The target is a DNA-directed RNA polymerase specialized sigma subunit of the sigma24 family, from Actinomycetes.

Target sequence: MARLPSLLRFAVVLTGDRDLAQDIVQEVLARVQARWRRISETEDLEAHVRRMVLNEYLSWRRFWAVRRLRDVQGSVPDGLWERLAGLGRKQRAVLVLRYYEQLDDGQIADWLGSSRPAVRGLASKSLKTLRLEPELVERIPAEEKS

Starting minibinder: MSLSKEVIRLQEELKARGYELPPEDIARLMEYSIRADIAKKKYGESGDPEDLRKYQEALEKRIRVLKEVLA

Co-folded model of the target and the binder:
Amino acid sequence: MARLPSLLRFAVVLTGDRDLAQDIVQEVLARVQARWRRISETEDLEAHVRRMVLNEYLSWRRFWAVRRLRDVQGSVPDGLWERLAGLGRKQRAVLVLRYYEQLDDGQIADWLGSSRPAVRGLASKSLKTLRLEPELVERIPAEEKS
Amino acid sequence: MSLSKEVIRLQEELKARGYELPPEDIARLMEYSIRADIAKKKYGESGDPEDLRKYQEALEKRIRVLKEVLA
């Protein structure tokens, strides 16, 4: 099975940038290789490796610098993918974990080293920033004619 | 709710296949998940029948997109 494509896909969704995602996955896989004997006996190896990707994303200093320069150049976003670029890293992570990975608040809190209330507050703030609030829903994308 | 139960069932099927989907399909699924969740919370806070209707519409759209992607 194609484990690397699945991990890379998670990283792309998380970062919004294919090049950054490849860098993060490469760094994580190097760590996995270096610690293979310990990591290979982990229950749920795939979740462990995805958490490593998340942690690397949240701590990535080069991503922060590069992302900041590009964000200054941003145009008006048209879809969800581009709107996610306007979020801070933890805000984006919470939404990706909740809506792509389908984790509940307890699982998200565990992955982020946080609490359920903190996750709920962060998610609420992130959704407000996305402008996918009820009023944005009523601004009628082309698909609302049902 | 039957709509919510159908979403859960389709999400389990997606979990079996979902990592192979194109990024645009993933983004579309995330968008409709978010829209349904926003509508759910709005109704939960207001209790307004209009907000319930909007939530049910959002669930139906999410189900439709899930079925399209899984087809």
């Amino acid at each position: 099975m194609a484990r690397l494509p699945s991990l890379l896909r998670f990283a792309v969704v998380l970062t919004g940038d294919r090049d950054l995602a490849q860098d993060i996955v490469q760094e994580v896989l190097a760590r996995v290789q270096a610690r293979w004997r310990r990591i290979s006996e982990t229950e749920d190896l795939e979740a462990h490796v995805r958490r490593m990707v998340l942690n690397e994303y949240l701590s990535w200093r080069r991503f922060w610098a590069v992302r900041r320069l590009r964000d200054v150049q941003g145009s008006v976003p048209d879809g969800l993918w581009e709107r996610l670029a306007g979020l801070g890293r933890k805000q984006r992570a919470v939404l990706v974990l909740r809506y792509y990975e389908q984790l509940d608040d307890g699982q998200i809190a565990d992955w982020l080293g946080s609490s359920r209330p903190a996750v709920r507050g962060l998610a609420s703030k992130s959704l407000k920033t996305l402008r996918l609030e009820p009023e944005l829903v009523e601004r009628i994308p082309a698909e609302e004619k049902s | 709710m039957s709509l919510s139960k159908e979403v859960i069932r389709l999400q389990e099927e997606l979990k079996a296949r979902g990592y192979e989907l194109p990024p645009e399909d993933i983004a579309r699924l995330m968008e409709y998940s978010i829209r349904a969740d926003i509508a759910k919370k709005k109704y939960g806070e207001s209790g307004d029948p209009e907000d319930l209707r909007k939530y049910q519409e959002a669930l139906e759209k999410r189900i439709r997109v899930l079925k399209e992607v899984l087809a």

Every structure and every verdict on binding here comes from computation, with nothing measured.

What happens when P23W puts a large aromatic side chain on the binder's second helix? The replacement is expected to enhance affinity greatly. The proline only grazes target R9, whereas the tryptophan lies against target R9, V12, V13 and W81. The pose shifts, bringing binder I26 and M30 against target W81 too, while a few contacts elsewhere lapse. The broad ring probably covers a largely hydrophobic patch that proline cannot reach. This candidate becomes the incumbent, the best design so far and the base for the next replacement.

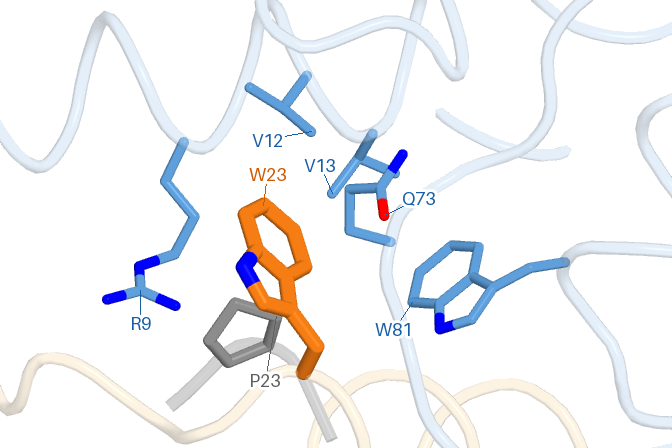
P23W beside target R9, V12, V13 and W81, with the old side chain gray, the new one orange and target residues blue. Throughout, dashed lines are the polar contacts of just the one model drawn; some don't hold up in repeat predictions, and the text doesn't count them.

Does K5Q, which removes a charge from the binder's first helix, make a difference? It is predicted to be harmless but no help. Neither side chain keeps a contact with the target, and a new hydrogen bond from binder Q11 to target Q102 brings no evident benefit. The incumbent stays.

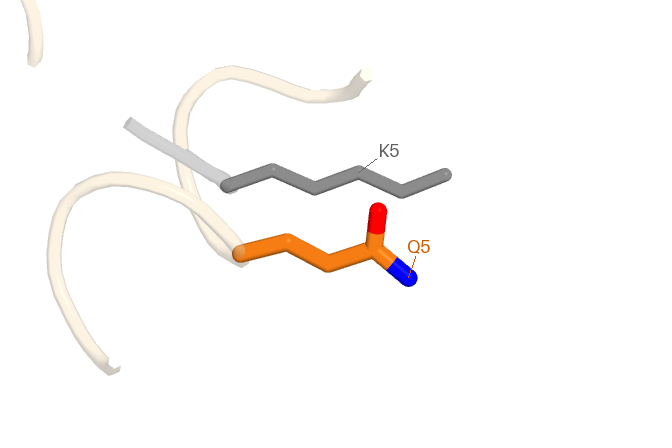
K5Q, with no target residue near enough to be drawn.

How do E31D and I34V, both shortening side chains on the second helix, fare together? The calculation strongly disfavors them. Binder I34 touches target Y99, L130 and L132, but the valine keeps only Y99 of these and picks up L80. The aspartate settles against target L80, which the glutamate only brushed, and in the shifted pose binder W23 loses target R9. Poorer coverage of the target's leucines is a plausible cause, though the replacements are not separated. Both are dropped.

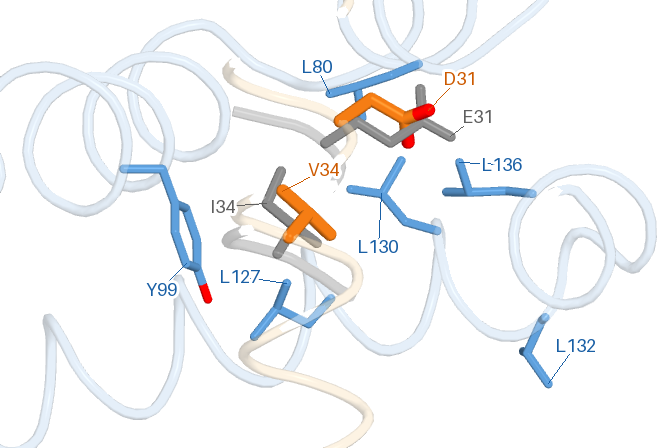
I34V and E31D with target L80, Y99, L127, L130 and L132.

What about Q11H, W23L and S33A at once? Predicted affinity is essentially unchanged. Binder L23 keeps target V12 and W81 and forms a backbone hydrogen bond with the latter, but gives up R9 and V13. Binder H11 adds a hydrogen bond to the backbone of target Y100, and binder A33 sits closer to target Y99 than the serine did. Gains may be offsetting losses, or leucine may be hydrophobic enough to stand in for tryptophan. The incumbent is retained.

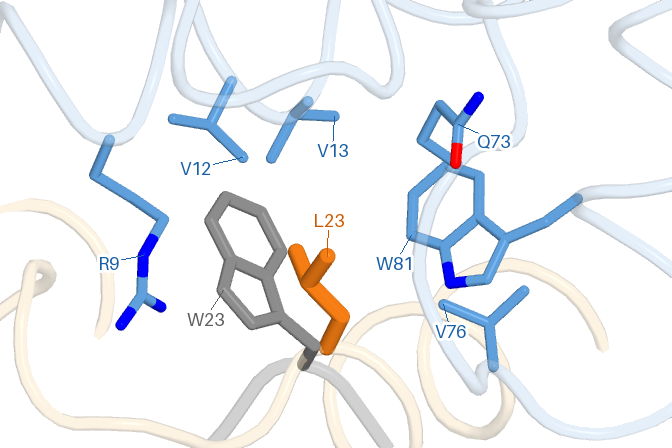
W23L with target R9, V12, V13 and W81.

What follows from Q11N in the first helix and I34M in the second? The pair is predicted to be helpful. Binder N11 turns a simple contact with target Q102 into a hydrogen bond. Binder M34 keeps target Y99, L130 and L132 and also reaches L80, L95 and L127, as a long, flexible side chain can in an uneven hydrophobic pocket. Nearby, binder I38 meets target L127 and binder K41 hydrogen-bonds to target S124. A better-filled pocket is an attractive explanation, but either replacement could contribute, and both enter the incumbent.

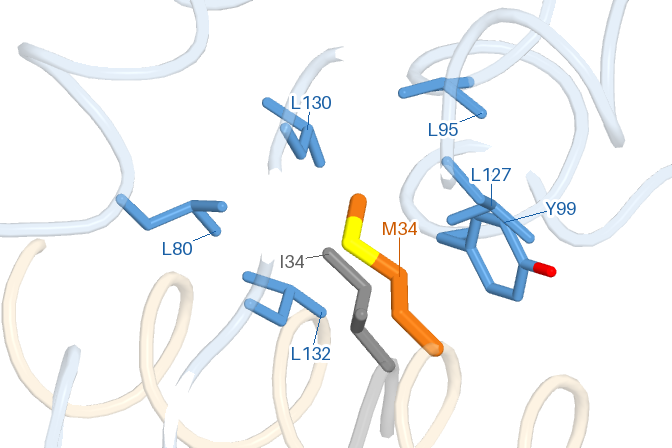
I34M among target L80, L95, Y99, L127, L130 and L132.

How does the binder respond to A27V, D37N and V69T? They are predicted to be very harmful, and the model can no longer place the binder with confidence. In the incumbent, binder A27 nestles against target L80 and W81, binder D37 hydrogen-bonds to target Y99, and binder V69, in the third helix, has no lasting target contact. Crowding at 27 or the lost charge at 37 could be responsible, but there are no reliable new contacts to judge by. None is kept.

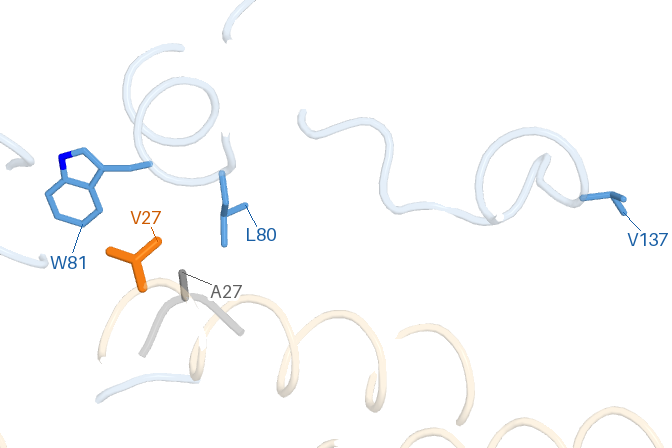
A27V with target L80, W81 and V137.

What do E20Y, in the loop after the first helix, and I26N, in the second helix, do? They are expected to reduce affinity sharply. Binder Y20 leaves target R9, the glutamate's partner, and hydrogen-bonds to target R3 and E46. Binder N26 keeps target Y100 but loses W81. As the pose moves, binder L21 loses its backbone hydrogen bond to target R9 and binder W23 loses target V12. The new bonds apparently cannot make up for the disturbed contacts, and the candidate is set aside.

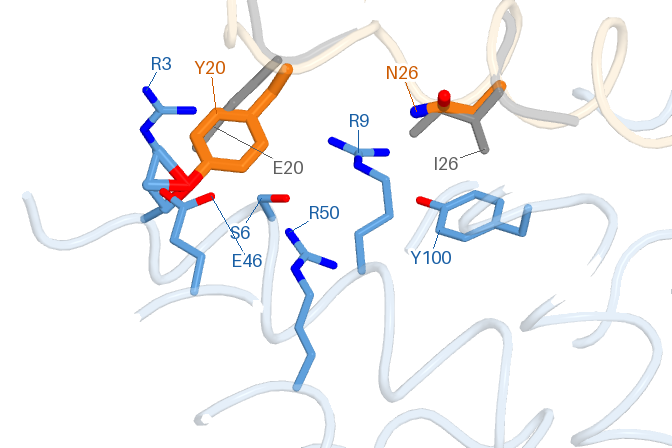
E20Y and I26N, with the old binder laid onto the new pose, near target R3, S6, R9, E46 and Y100.

What does A27I do on its own? The calculation disfavors it. The isoleucine touches target L80 and W81 just as the alanine does, but the pose shifts: binder I26 loses target W81, and binder M30 loses both L80 and W81. The extra bulk seems to prop its neighbors away from the surface, which would also fit the earlier candidate with valine here. Alanine stays.

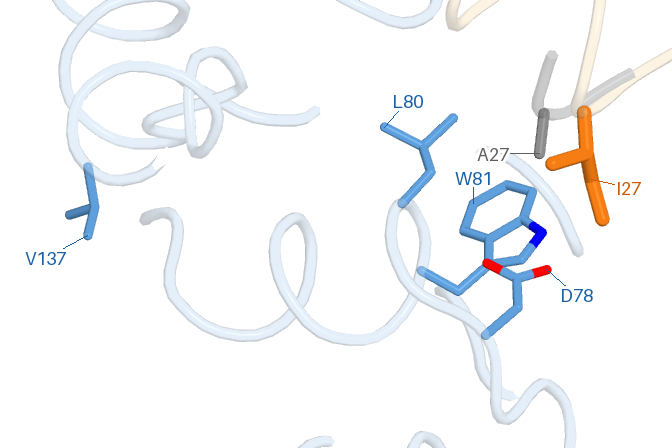
A27I with target D78, L80 and W81.

Does K15N, in the first helix, matter? It is predicted to be harmful. The lysine just reaches target Q102, the asparagine has no stable partner, and in the altered pose binder W23 loses target W81. So light a contact hardly explains the result, although asparagine's lower tendency to form helices may play a part. The incumbent keeps its lysine.

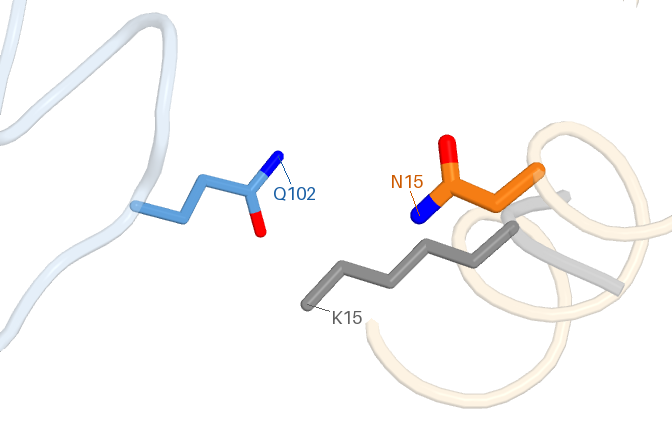
K15N with target Q102.

How do I26T, S33A and the third-helix replacement K54R perform together? They are favored by the calculation. Binder T26 preserves the isoleucine's contacts with target W81 and Y100 and adds a hydrogen bond to target R9. Threonine's methyl and hydroxyl groups plausibly suit this border between aromatic and charged residues. Binder A33 rests against target Y99 as the serine did, and binder R54 skims target P134, where the lysine had no regular contact. The credit cannot be divided, and all three join the incumbent.

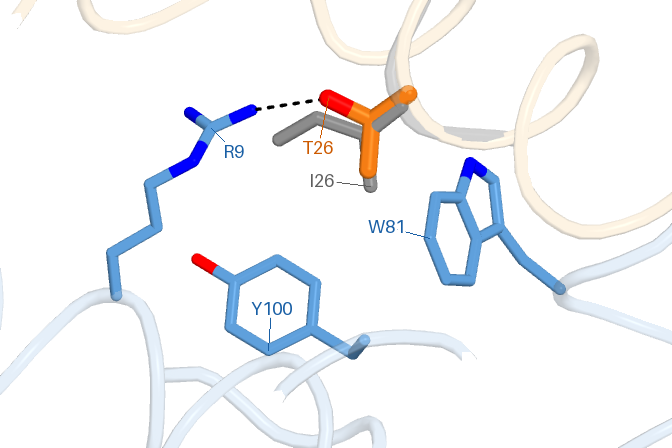
I26T with target R9, W81 and Y100.

What comes of putting rings into the second helix with M30F and D37H? A large drop in affinity is expected. Binder F30 reaches target L84, L95 and V96 but loses the methionine's contact with Y100, while binder H37 keeps the aspartate's hydrogen bond to target Y99. The pose shifts, parting binder A27 from target L80 and binder E31 from target L132. The rigid phenyl ring may fit poorly despite its wider reach, or the charge at 37 may matter, since D37N also belonged to a strongly disfavored candidate. Neither is adopted.

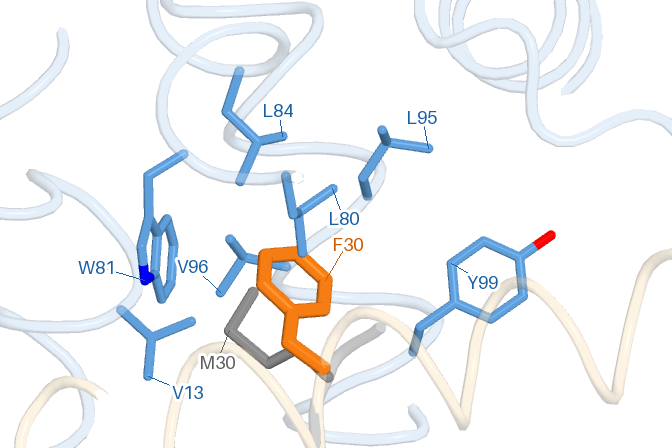
M30F, with the old binder laid onto the new pose, among target L80, W81, L84, L95, V96 and Y99.

What if E20L makes the loop more hydrophobic? The calculation is indifferent. The leucine keeps the contact with target R9 and adds P5 and S6, with no predicted gain. The glutamate's negative charge therefore seems dispensable, even beside an arginine. The incumbent is unchanged.

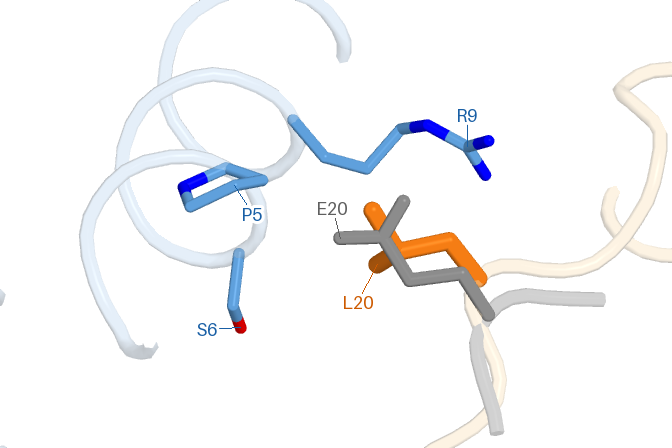
E20L with target P5, S6 and R9.

And N11L combined with E20Q? This candidate is expected to reduce affinity. Binder Q20 touches target R9 much as the glutamate does. Binder L11 still meets target Q102, but its side chain cannot form the asparagine's hydrogen bond. Since position 20 has already tolerated losing its charge, the missing bond is the likelier cause, though it is not tested alone. Both are discarded.

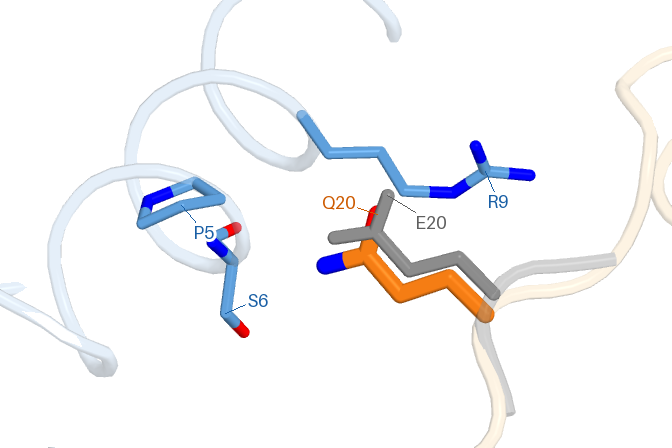
E20Q with target P5, S6 and R9.

Where do E20N and I38S lead? They are predicted to be harmful. Binder N20 has only a faint contact with target R9, and binder S38, in the second helix, nearly loses target L127, against which the isoleucine rests. A small polar side chain probably covers that leucine poorly, though the looser loop contact may share the blame. The incumbent stands.

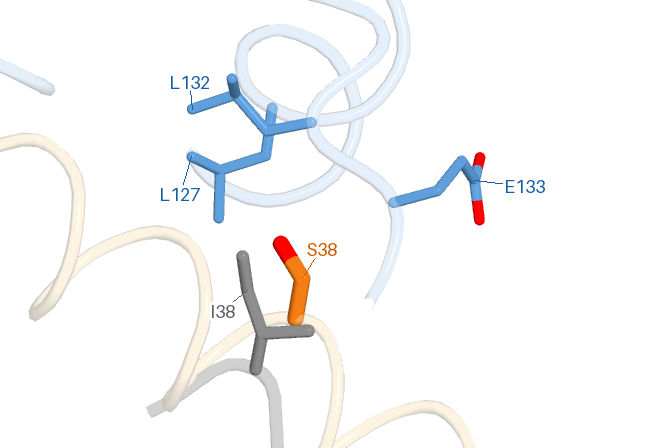
I38S with target L127, L132 and E133.

Does R54S, at the edge of the interface, have any effect? It is disfavored by the calculation. The arginine's glancing contact with target P134 disappears and the pose changes. Binder E20, M30 and E31 lose target R9, Y99 and L132 respectively, while binder Y19 gains target P5 and S6. The local contact is too slight to explain this readily, so the effect may be indirect. Arginine is retained.

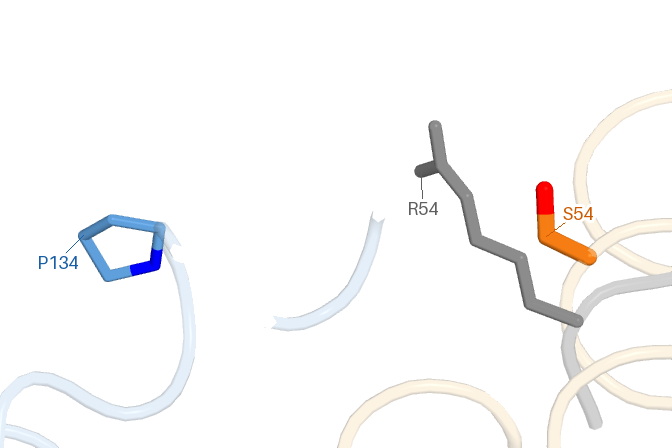
R54S with target P134.

What does K15P do in the first helix? The prediction is reduced affinity. The lysine's contact with target Q102 goes, and the following loop engages differently: binder G18 makes a backbone hydrogen bond to target R9, and binder E20 loses that residue. Proline, like asparagine, suits a helix less well than lysine, so both results could reflect a disturbed helix, the lost contact or both. The replacement is not kept.

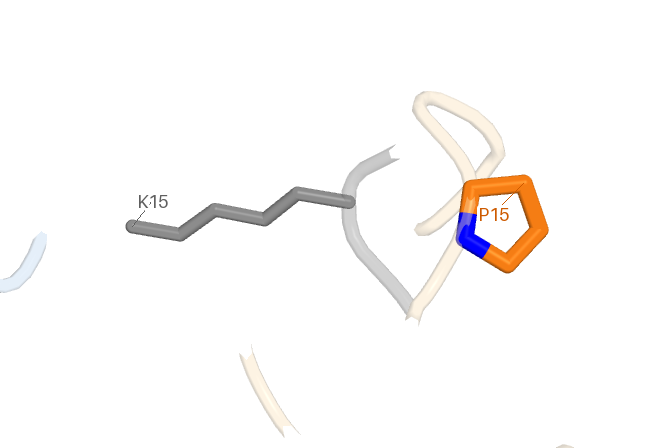
K15P, with the old binder laid onto the new pose and no target residue near enough to be drawn.

How do the loop replacements L21H and P22L fare alongside E31Y? The calculation disfavors them heavily. Binder H21 lacks the backbone hydrogen bond that L21 makes to target R9, and binder L22 only grazes R9, as the proline does. Binder Y31 keeps the contact with target L132, but the pose shifts and binder M30 loses target L80 and Y99. A reshaped loop or a bulkier residue at 31 could be displacing the helix. The incumbent carries on.

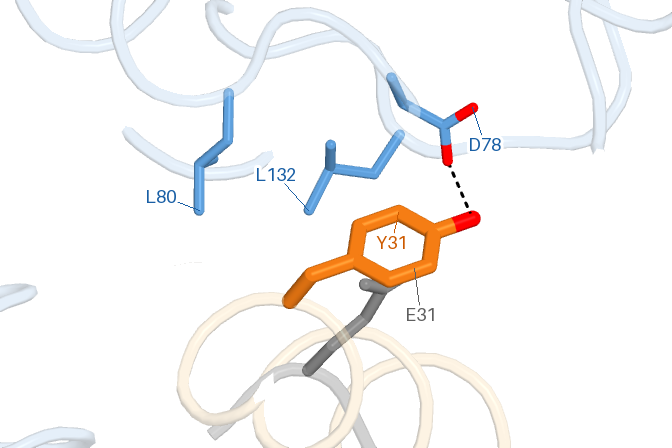
E31Y with target D78, L80 and L132.

What happens when R35Q and R62G remove arginines from the second and third helices? The pair is predicted to be harmful. Binder Q35 loses the arginine's contact with target L132, and binder E31 trades that same leucine for target L80. Binder G62 gives up a marginal contact with target Q102. The arginine's long stem may help cover target L132, and glycine may weaken the third helix, but the two effects cannot be told apart. Neither replacement is carried forward.

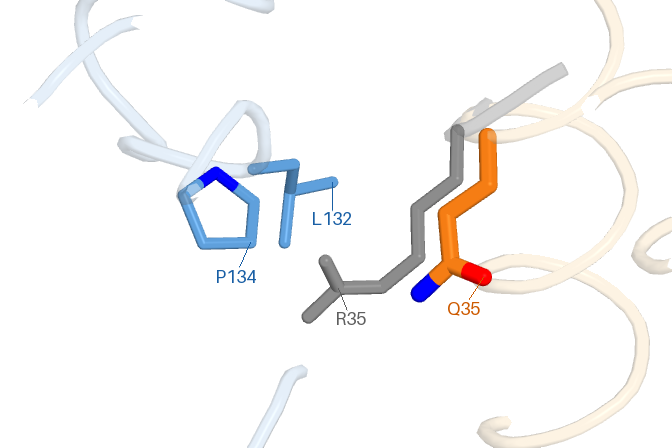
R35Q with target L132 and P134.

The best design overall is the remaining incumbent, which carries Q11N, P23W, I26T, S33A, I34M and K54R. Its interface is modelled with confidence, and the calculation favors it strongly over the start.

Final sequence: MSLSKEVIRLNEELKARGYELPWEDTARLMEYAMRADIAKKKYGESGDPEDLRRYQEALEKRIRVLKEVLA

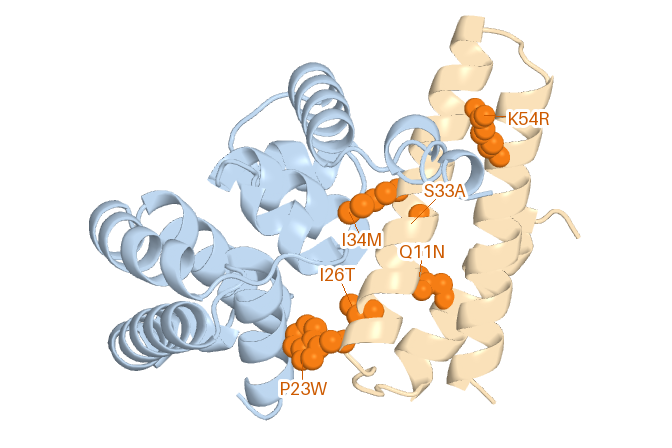
The whole final complex, with the target pale blue, the binder pale orange and side chains that differ from the start as orange spheres.

For this target, the predictions favor a binder whose second helix covers a hydrophobic surface with closely fitted side chains. The clearest gain is tryptophan at binder 23, against target R9, V12, V13 and W81, though leucine is tolerated there in combination. Binder 27 is best left small beside target L80 and W81. The favored designs have flexible methionines at binder 30 and 34, the latter among target Y99 and the surrounding leucines, and isoleucine at 38 against target L127.

Around that core, the favored designs hydrogen-bond through binder N11 to target Q102, the binder L21 backbone and T26 to target R9, binder D37 to target Y99, and binder K41 to target S124, though none of these bonds is tested in isolation. Binder 5 accepts glutamine and binder 20 accepts leucine, whereas K15 and R54 are worth keeping despite their modest contacts.

The predictions argue against bulk at binder 27, asparagine or proline at 15, and serine at 54. With less certainty, because these changes come in groups, they also discourage a ring at 30, smaller side chains at 34 or 38, removing the charge at 35 or 37, and altering the loop at 21 and 22.